The target was a histidine kinase from Cytophagales, or possibly one domain of it.

Target sequence: MEASIFSSVQPLAVVPQFPTSYQRGTQRIALPYLNRTIFISVDDILCLQGEGNYTFLHTRDRKRYLVSKTLKEFEKTLDGSLFLRIHKSYIVNLAYVQRNIFNRERQVRMADGREVAISRRRMKDITQQLAQYWLKLLN

Starting binder sequence: MDPRIRAFLEAYARGSSRRVPFEPFADLFEDVRHDPALRREFRRAVRRLARRDPDFIPVFFDDDDD

Modelled complex:
Amino acid sequence: MEASIFSSVQPLAVVPQFPTSYQRGTQRIALPYLNRTIFISVDDILCLQGEGNYTFLHTRDRKRYLVSKTLKEFEKTLDGSLFLRIHKSYIVNLAYVQRNIFNRERQVRMADGREVAISRRRMKDITQQLAQYWLKLLN
Amino acid sequence: MDPRIRAFLEAYARGSSRRVPFEPFADLFEDVRHDPALRREFRRAVRRLARRDPDFIPVFFDDDDD
């Protein structure tokens, strides 16, 4: 009986952690693509990686959207309680930041296993905001 | 094609691009920002790659050309 080997593991490897007070599914990003519009729920975005006027949106289903918009433009429209700019090149979704017991200096580990650097100047502020988010998960 | 465009596409399109930061390509993006011909070349190359990789989705807003 081989049917159960793969069906339950792959889609759940990347699981976000939202506070119970967070209302899911309320914000989507509309991206024009070819002759259609793609809608991406912000709840499915792990992180944004950018430089200049190009940004990758990395999503839970492992797609990569290369968008001709700046990180600053996304930062203005995304929910600041969920999305935090931790580096000049990165905005992370706090729901996908792992609460690892070993805190690597100046970086966070995302639920998909990637490690993202934290700006040196903002280290204390960002660490406080991470801690505040994790406290919200306790209710 | 500008060889920096090829290097960028190879780094970001092959699944391992998540582990390569943008910093090595900062000069490419600056030049693409200010040079409409290079920008068109970049966008054409990116769209060509997207036809072969369903997990890579390029989205360009037309007002970038102004």

All structures and effects on binding described here were computed, not measured.

The first mutant carried F42M, in helix 3 of the binder, where the phenylalanine lay against target Y54 and L66. The replacement was predicted to be severely damaging, and the starting design remained the template. The model found no reliable placement for the mutant, so its contacts were unknown. A flexible methionine may have been a poor substitute for a flat ring against these hydrophobic side chains.

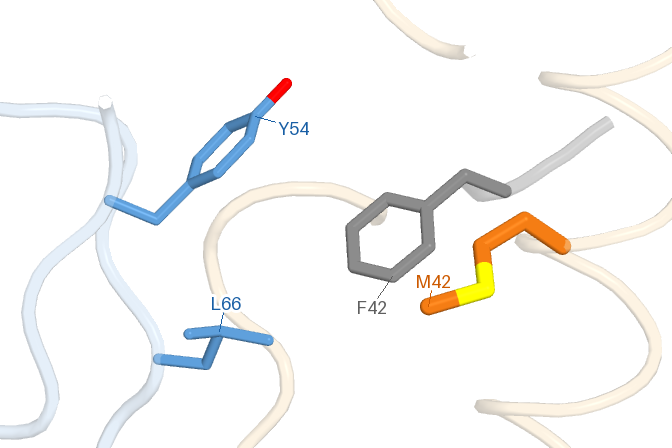
F42M is shown with the old side chain in gray, the new one in orange, and target Y54 and L66 in blue. Here and below, any dashes link polar atoms that lie close in one sampled model; the discussion ignores those that don't recur across predictions.

P58R changed a proline in the binder's strand that only grazed target Y33 and L66. This mutant was far less likely to bind, by the model, and was discarded. No dependable complex emerged. Since the proline made so little contact, its value perhaps lay in restricting the backbone.

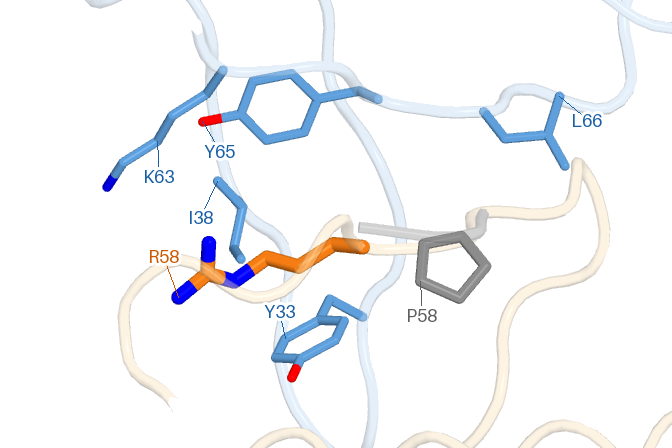
P58R is shown with target Y33, I38, K63, Y65 and L66.

In helix 2, A26S added a hydroxyl to an alanine resting against target E51. The replacement was predicted to boost binding, and the mutant became the template. The serine formed a hydrogen bond with E51, a plausible source of the gain, since a carboxylate readily accepts one. Elsewhere, binder R43 gained a hydrogen bond to target Y54, while binder F8 lost touch with target L66.

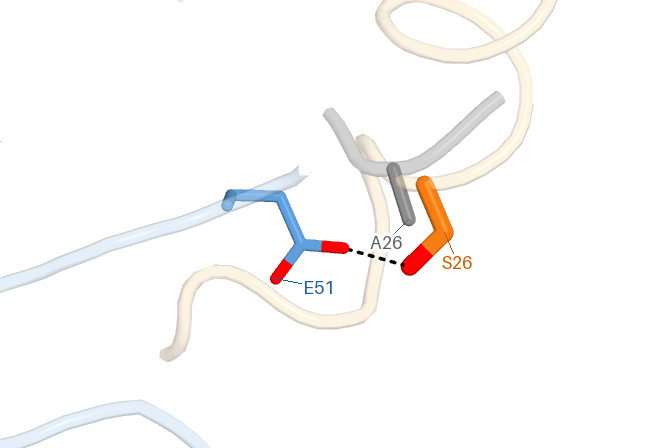
A26S is shown beside target E51.

P58Q put glutamine in place of the strand proline lying lightly against target Y33 and L66. It was expected to reduce affinity sharply and was not kept. The glutamine made the same faint contacts, but binder F42 parted from target L66, and binder D55 no longer lay against target K63. These distant losses suggested that the proline helped hold the surrounding interface in shape.

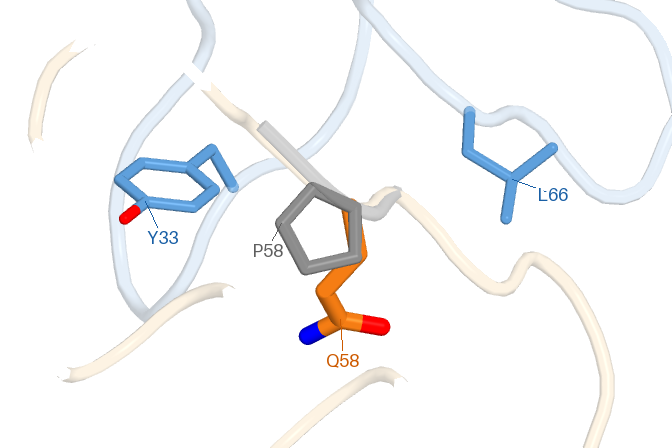
P58Q is shown with target Y33 and L66.

F56W enlarged a ring on the binder's strand that nestled against target L66 and the target's own F56. The mutant was a much poorer predicted binder, so the template stood. The tryptophan still met target F56 but touched R64 instead of L66, and binder S26 lost its hydrogen bond to target E51. The larger ring probably could not occupy the same hydrophobic site.

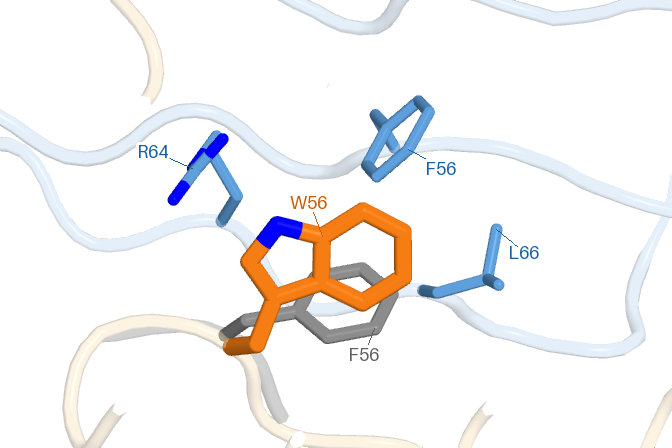
Binder F56W is shown with target F56, R64 and L66.

F56Q exchanged the same binder phenylalanine, seated against target F56 and L66, for a polar amide. This was predicted to diminish binding greatly and was dropped. The mutant could not be placed with confidence. Glutamine presumably lacked the shape and nonpolar surface to cover that patch.

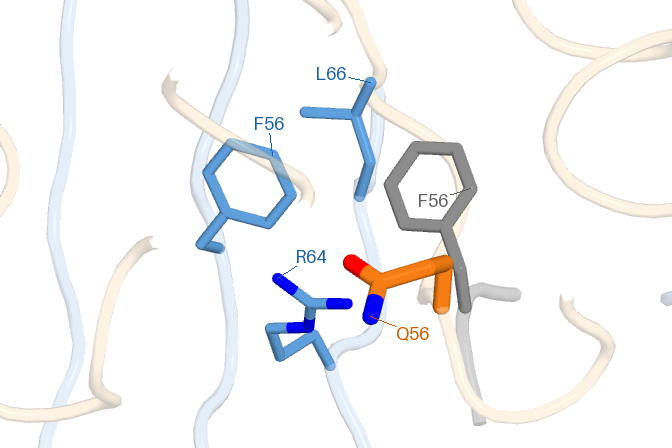
Binder F56Q, laid onto the template's pose, is shown with target F56, R64 and L66.

In the loop after the strand, F60M replaced a phenylalanine that leaned on target Y54. By the model, binding became far less likely, and the template was retained. The methionine lay against target L66, V67 and S68 instead, while binder F22, S26 and F42 each lost an interaction. The ring's contact with Y54 may have helped seat the whole binder.

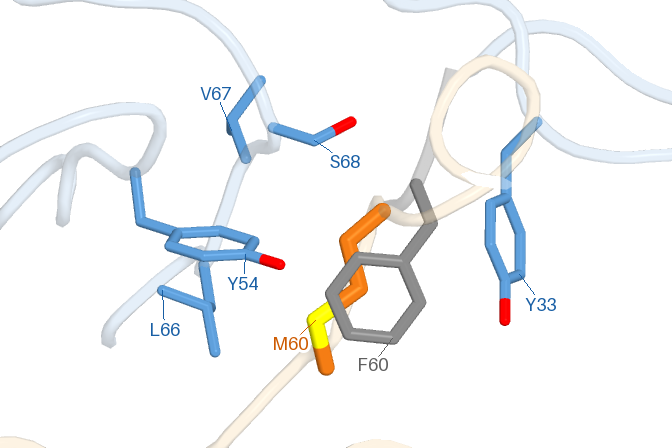
F60M is shown with target Y33, Y54, L66, V67 and S68.

R43H altered the helix 3 arginine that was hydrogen-bonded to target Y54. The replacement was predicted to be advantageous and was carried forward with A26S. Histidine kept the hydrogen bond and also pressed against the tyrosine, while binder F60 gained contact with target L66. A compact polar ring probably suited Y54 because tyrosine offers both a hydroxyl and an aromatic face.

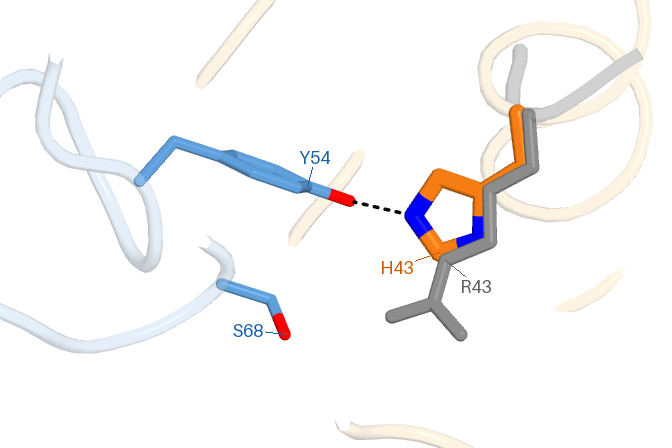
R43H is shown with target Y54 and S68.

P58N introduced a short amide where the binder's proline skimmed target Y33 and L66. A large drop in affinity was expected, and the mutant was set aside. It had no convincing bound arrangement. With arginine, glutamine and asparagine all faring badly, loss of the proline's rigid ring seemed a likelier cause than charge or length.

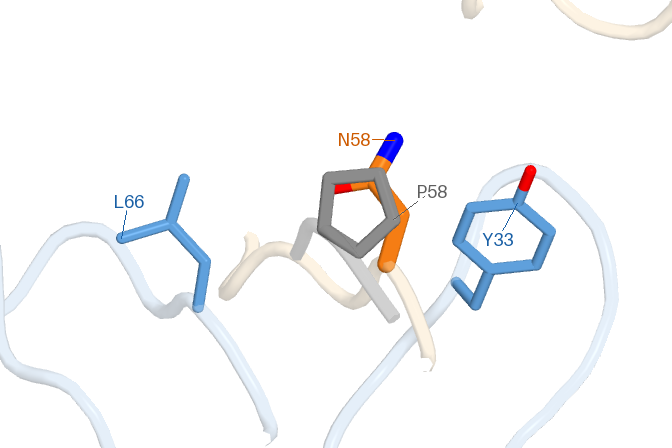
P58N is shown near target Y33 and L66.

In the loop before helix 2, F22L replaced a ring lying across target Q49, E51 and F56. This mutant was a better predicted binder and became the template. Leucine kept those contacts and added target G50. Binder V20 gained a backbone hydrogen bond to target Q49 and binder S26 settled against E51, although binder F8, F42 and V46 lost hydrophobic contacts. The smaller side chain may have let the loop sit closer.

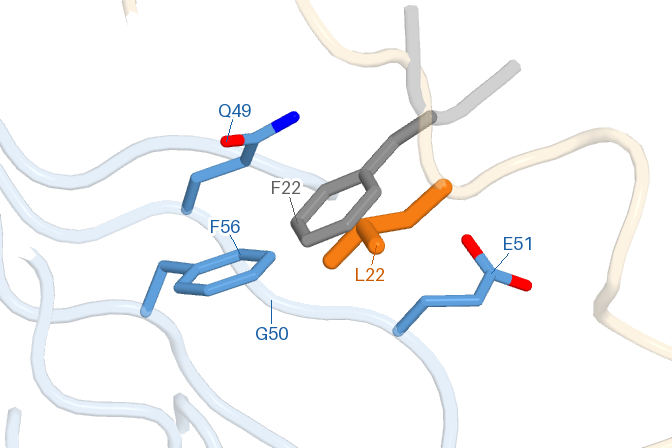
F22L is shown with target Q49, G50, E51 and F56.

I57V shortened a strand residue whose side chain touched target Y33, K63 and Y65 and whose backbone paired with target R64 and L66. It was predicted to be tolerated, with no clear gain, and was not adopted. Valine lost the K63 contact but kept the rest, and binder P54 gained a backbone hydrogen bond to K63. Both side chains are beta-branched and favor strands, which probably preserved the pairing.

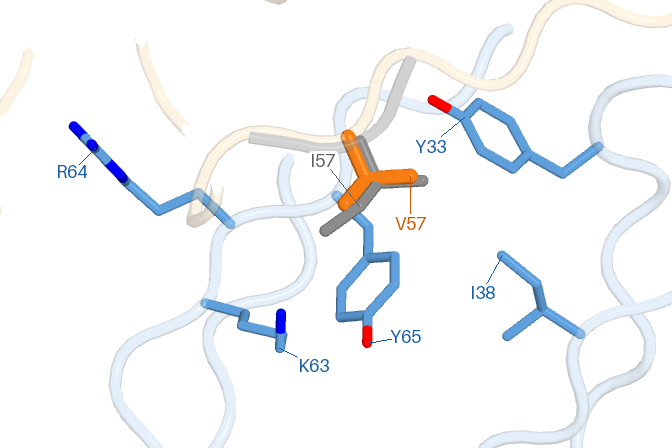
I57V is shown with target Y33, I38, K63, R64 and Y65.

In helix 3, R39Q removed the charge from a residue that just brushed target Y54. Expected affinity was essentially unchanged, and the template kept its arginine. Glutamine was equally peripheral, which may explain the result. New contacts of binder F8 with target F56 and binder R33 with target N53 brought no evident benefit.

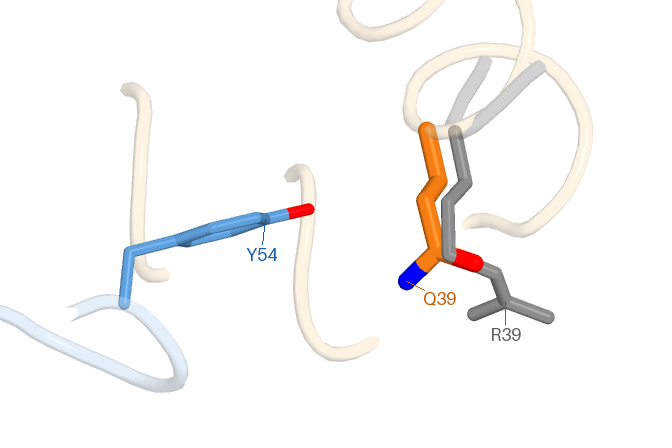
R39Q is shown beside target Y54.

F60R put a charged side chain in the binder loop where phenylalanine now touched both target Y54 and L66. The replacement was predicted to be highly damaging and was rejected. The arginine lay against target P32 and paired with its backbone, while binder F61 took over Y54 and L66. Binder V59 lost its backbone pairing with target S68. As with methionine, removing the ring appeared to unsettle the neighboring interface.

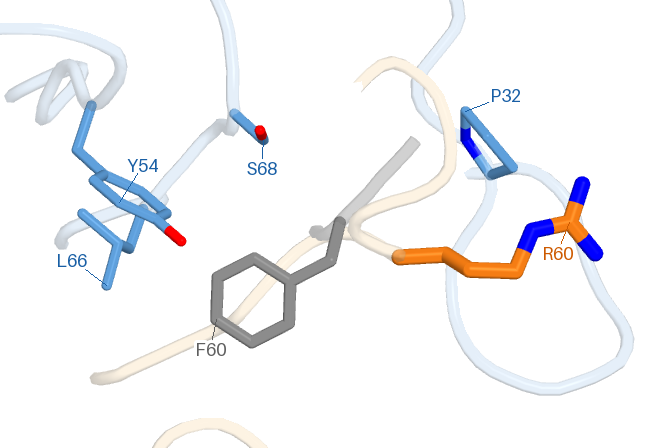
F60R is shown with target P32, Y54, L66 and S68.

Y12M changed a helix 1 tyrosine that rested on target F56 and R64 and was hydrogen-bonded to the latter. The mutant was more likely to bind, by the model, and took over as the template. Methionine stayed against target F56 and had a backbone hydrogen bond with R64. Binder F8 regained target L66, and binder F56 reached R64. A slimmer, flexible side chain perhaps gave these rings room to settle.

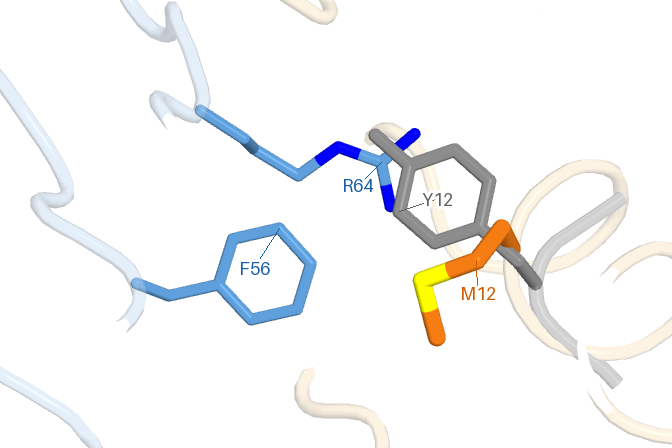
Y12M is shown with target F56 and R64.

In helix 4, D62S replaced an aspartate in marginal contact with target S68. It was predicted to be neutral and was not carried forward. The serine made no lasting contact, though binder V59 gained one with target V67. Position 62 apparently contributed little with either side chain.

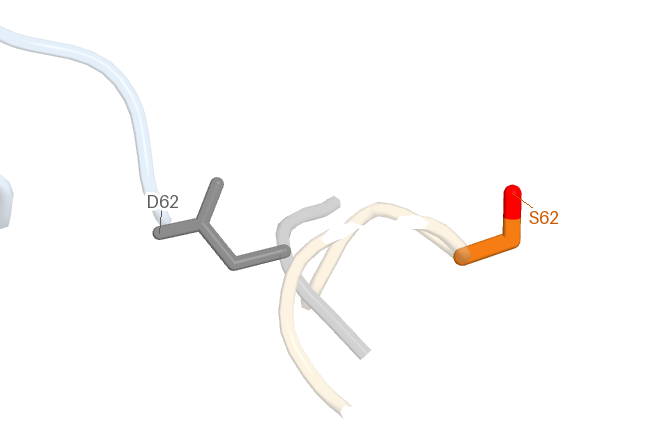
D62S is shown with the old binder laid onto the new pose and no target residue near enough to draw.

F8Y added a hydroxyl to the helix 1 ring that sat against target L66. This was predicted to diminish binding, and the template was unchanged. The tyrosine left L66 and only skirted target E51 and F56, while binder S26 no longer nestled against E51. The hydroxyl may have been hard to accommodate in nonpolar surroundings.

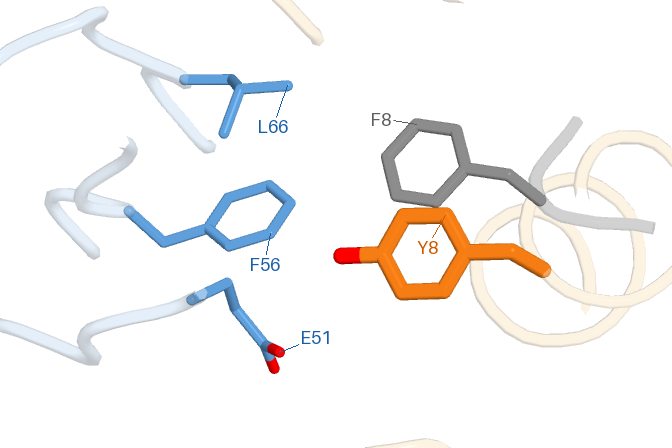
F8Y is shown with target E51, F56 and L66.

In the loop leading into the strand, P54Y replaced a binder proline that scarcely reached target K63. The mutant was a far poorer predicted binder and was discarded. With no trustworthy complex, contacts could not explain the result, although the proline may have shaped the entry to the strand.

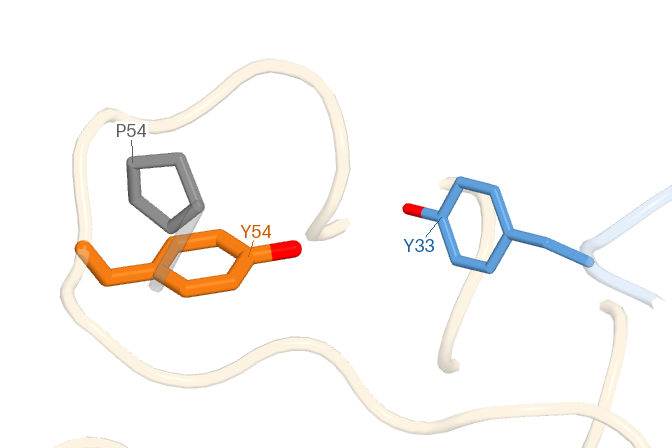
Binder P54Y is shown with target Y33.

The best design combined Y12M, F22L, A26S and R43H. It was a far better predicted binder than the starting design, and its interface was modelled with confidence.

Final binder sequence: MDPRIRAFLEAMARGSSRRVPLEPFSDLFEDVRHDPALRREFHRAVRRLARRDPDFIPVFFDDDDD

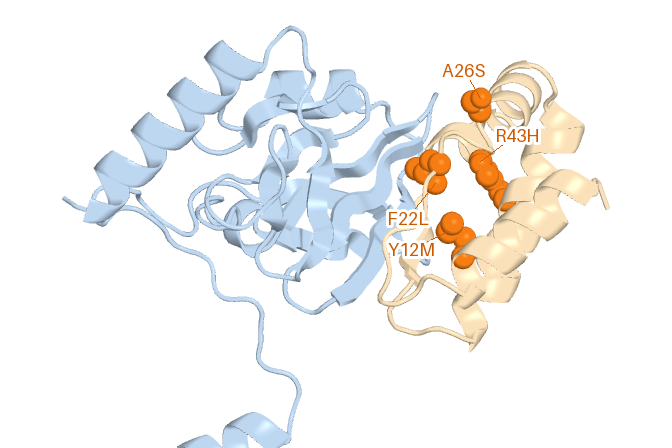
The final complex is shown with the target in pale blue, the binder in pale orange, and the side chains that differ from the start as orange spheres.

Against this target, the predictions favored a binder that paired its backbone, through D55, I57 and V59, with target R64, L66 and S68. In the final model, binder D53 and D55 also formed salt bridges with target R64 and K63, and binder F61 covered target P32, V67 and K69, though these side chains were never varied. Around the hydrophobic patch of target Y54, F56 and L66, phenylalanine was preferred at binder positions 8, 42, 56 and 60, while position 57 accepted isoleucine or valine.

The predicted gains came from slimmer nonpolar side chains at binder positions 12 and 22, a small hydroxyl-bearing one at 26 facing target E51, and a polar ring at 43 against target Y54. Binder positions 39 and 62 each tolerated a neutral polar replacement. The predictions argued against replacing binder P54 or P58, however slight their contacts, and against trading the central phenylalanines for larger, more flexible or more polar residues.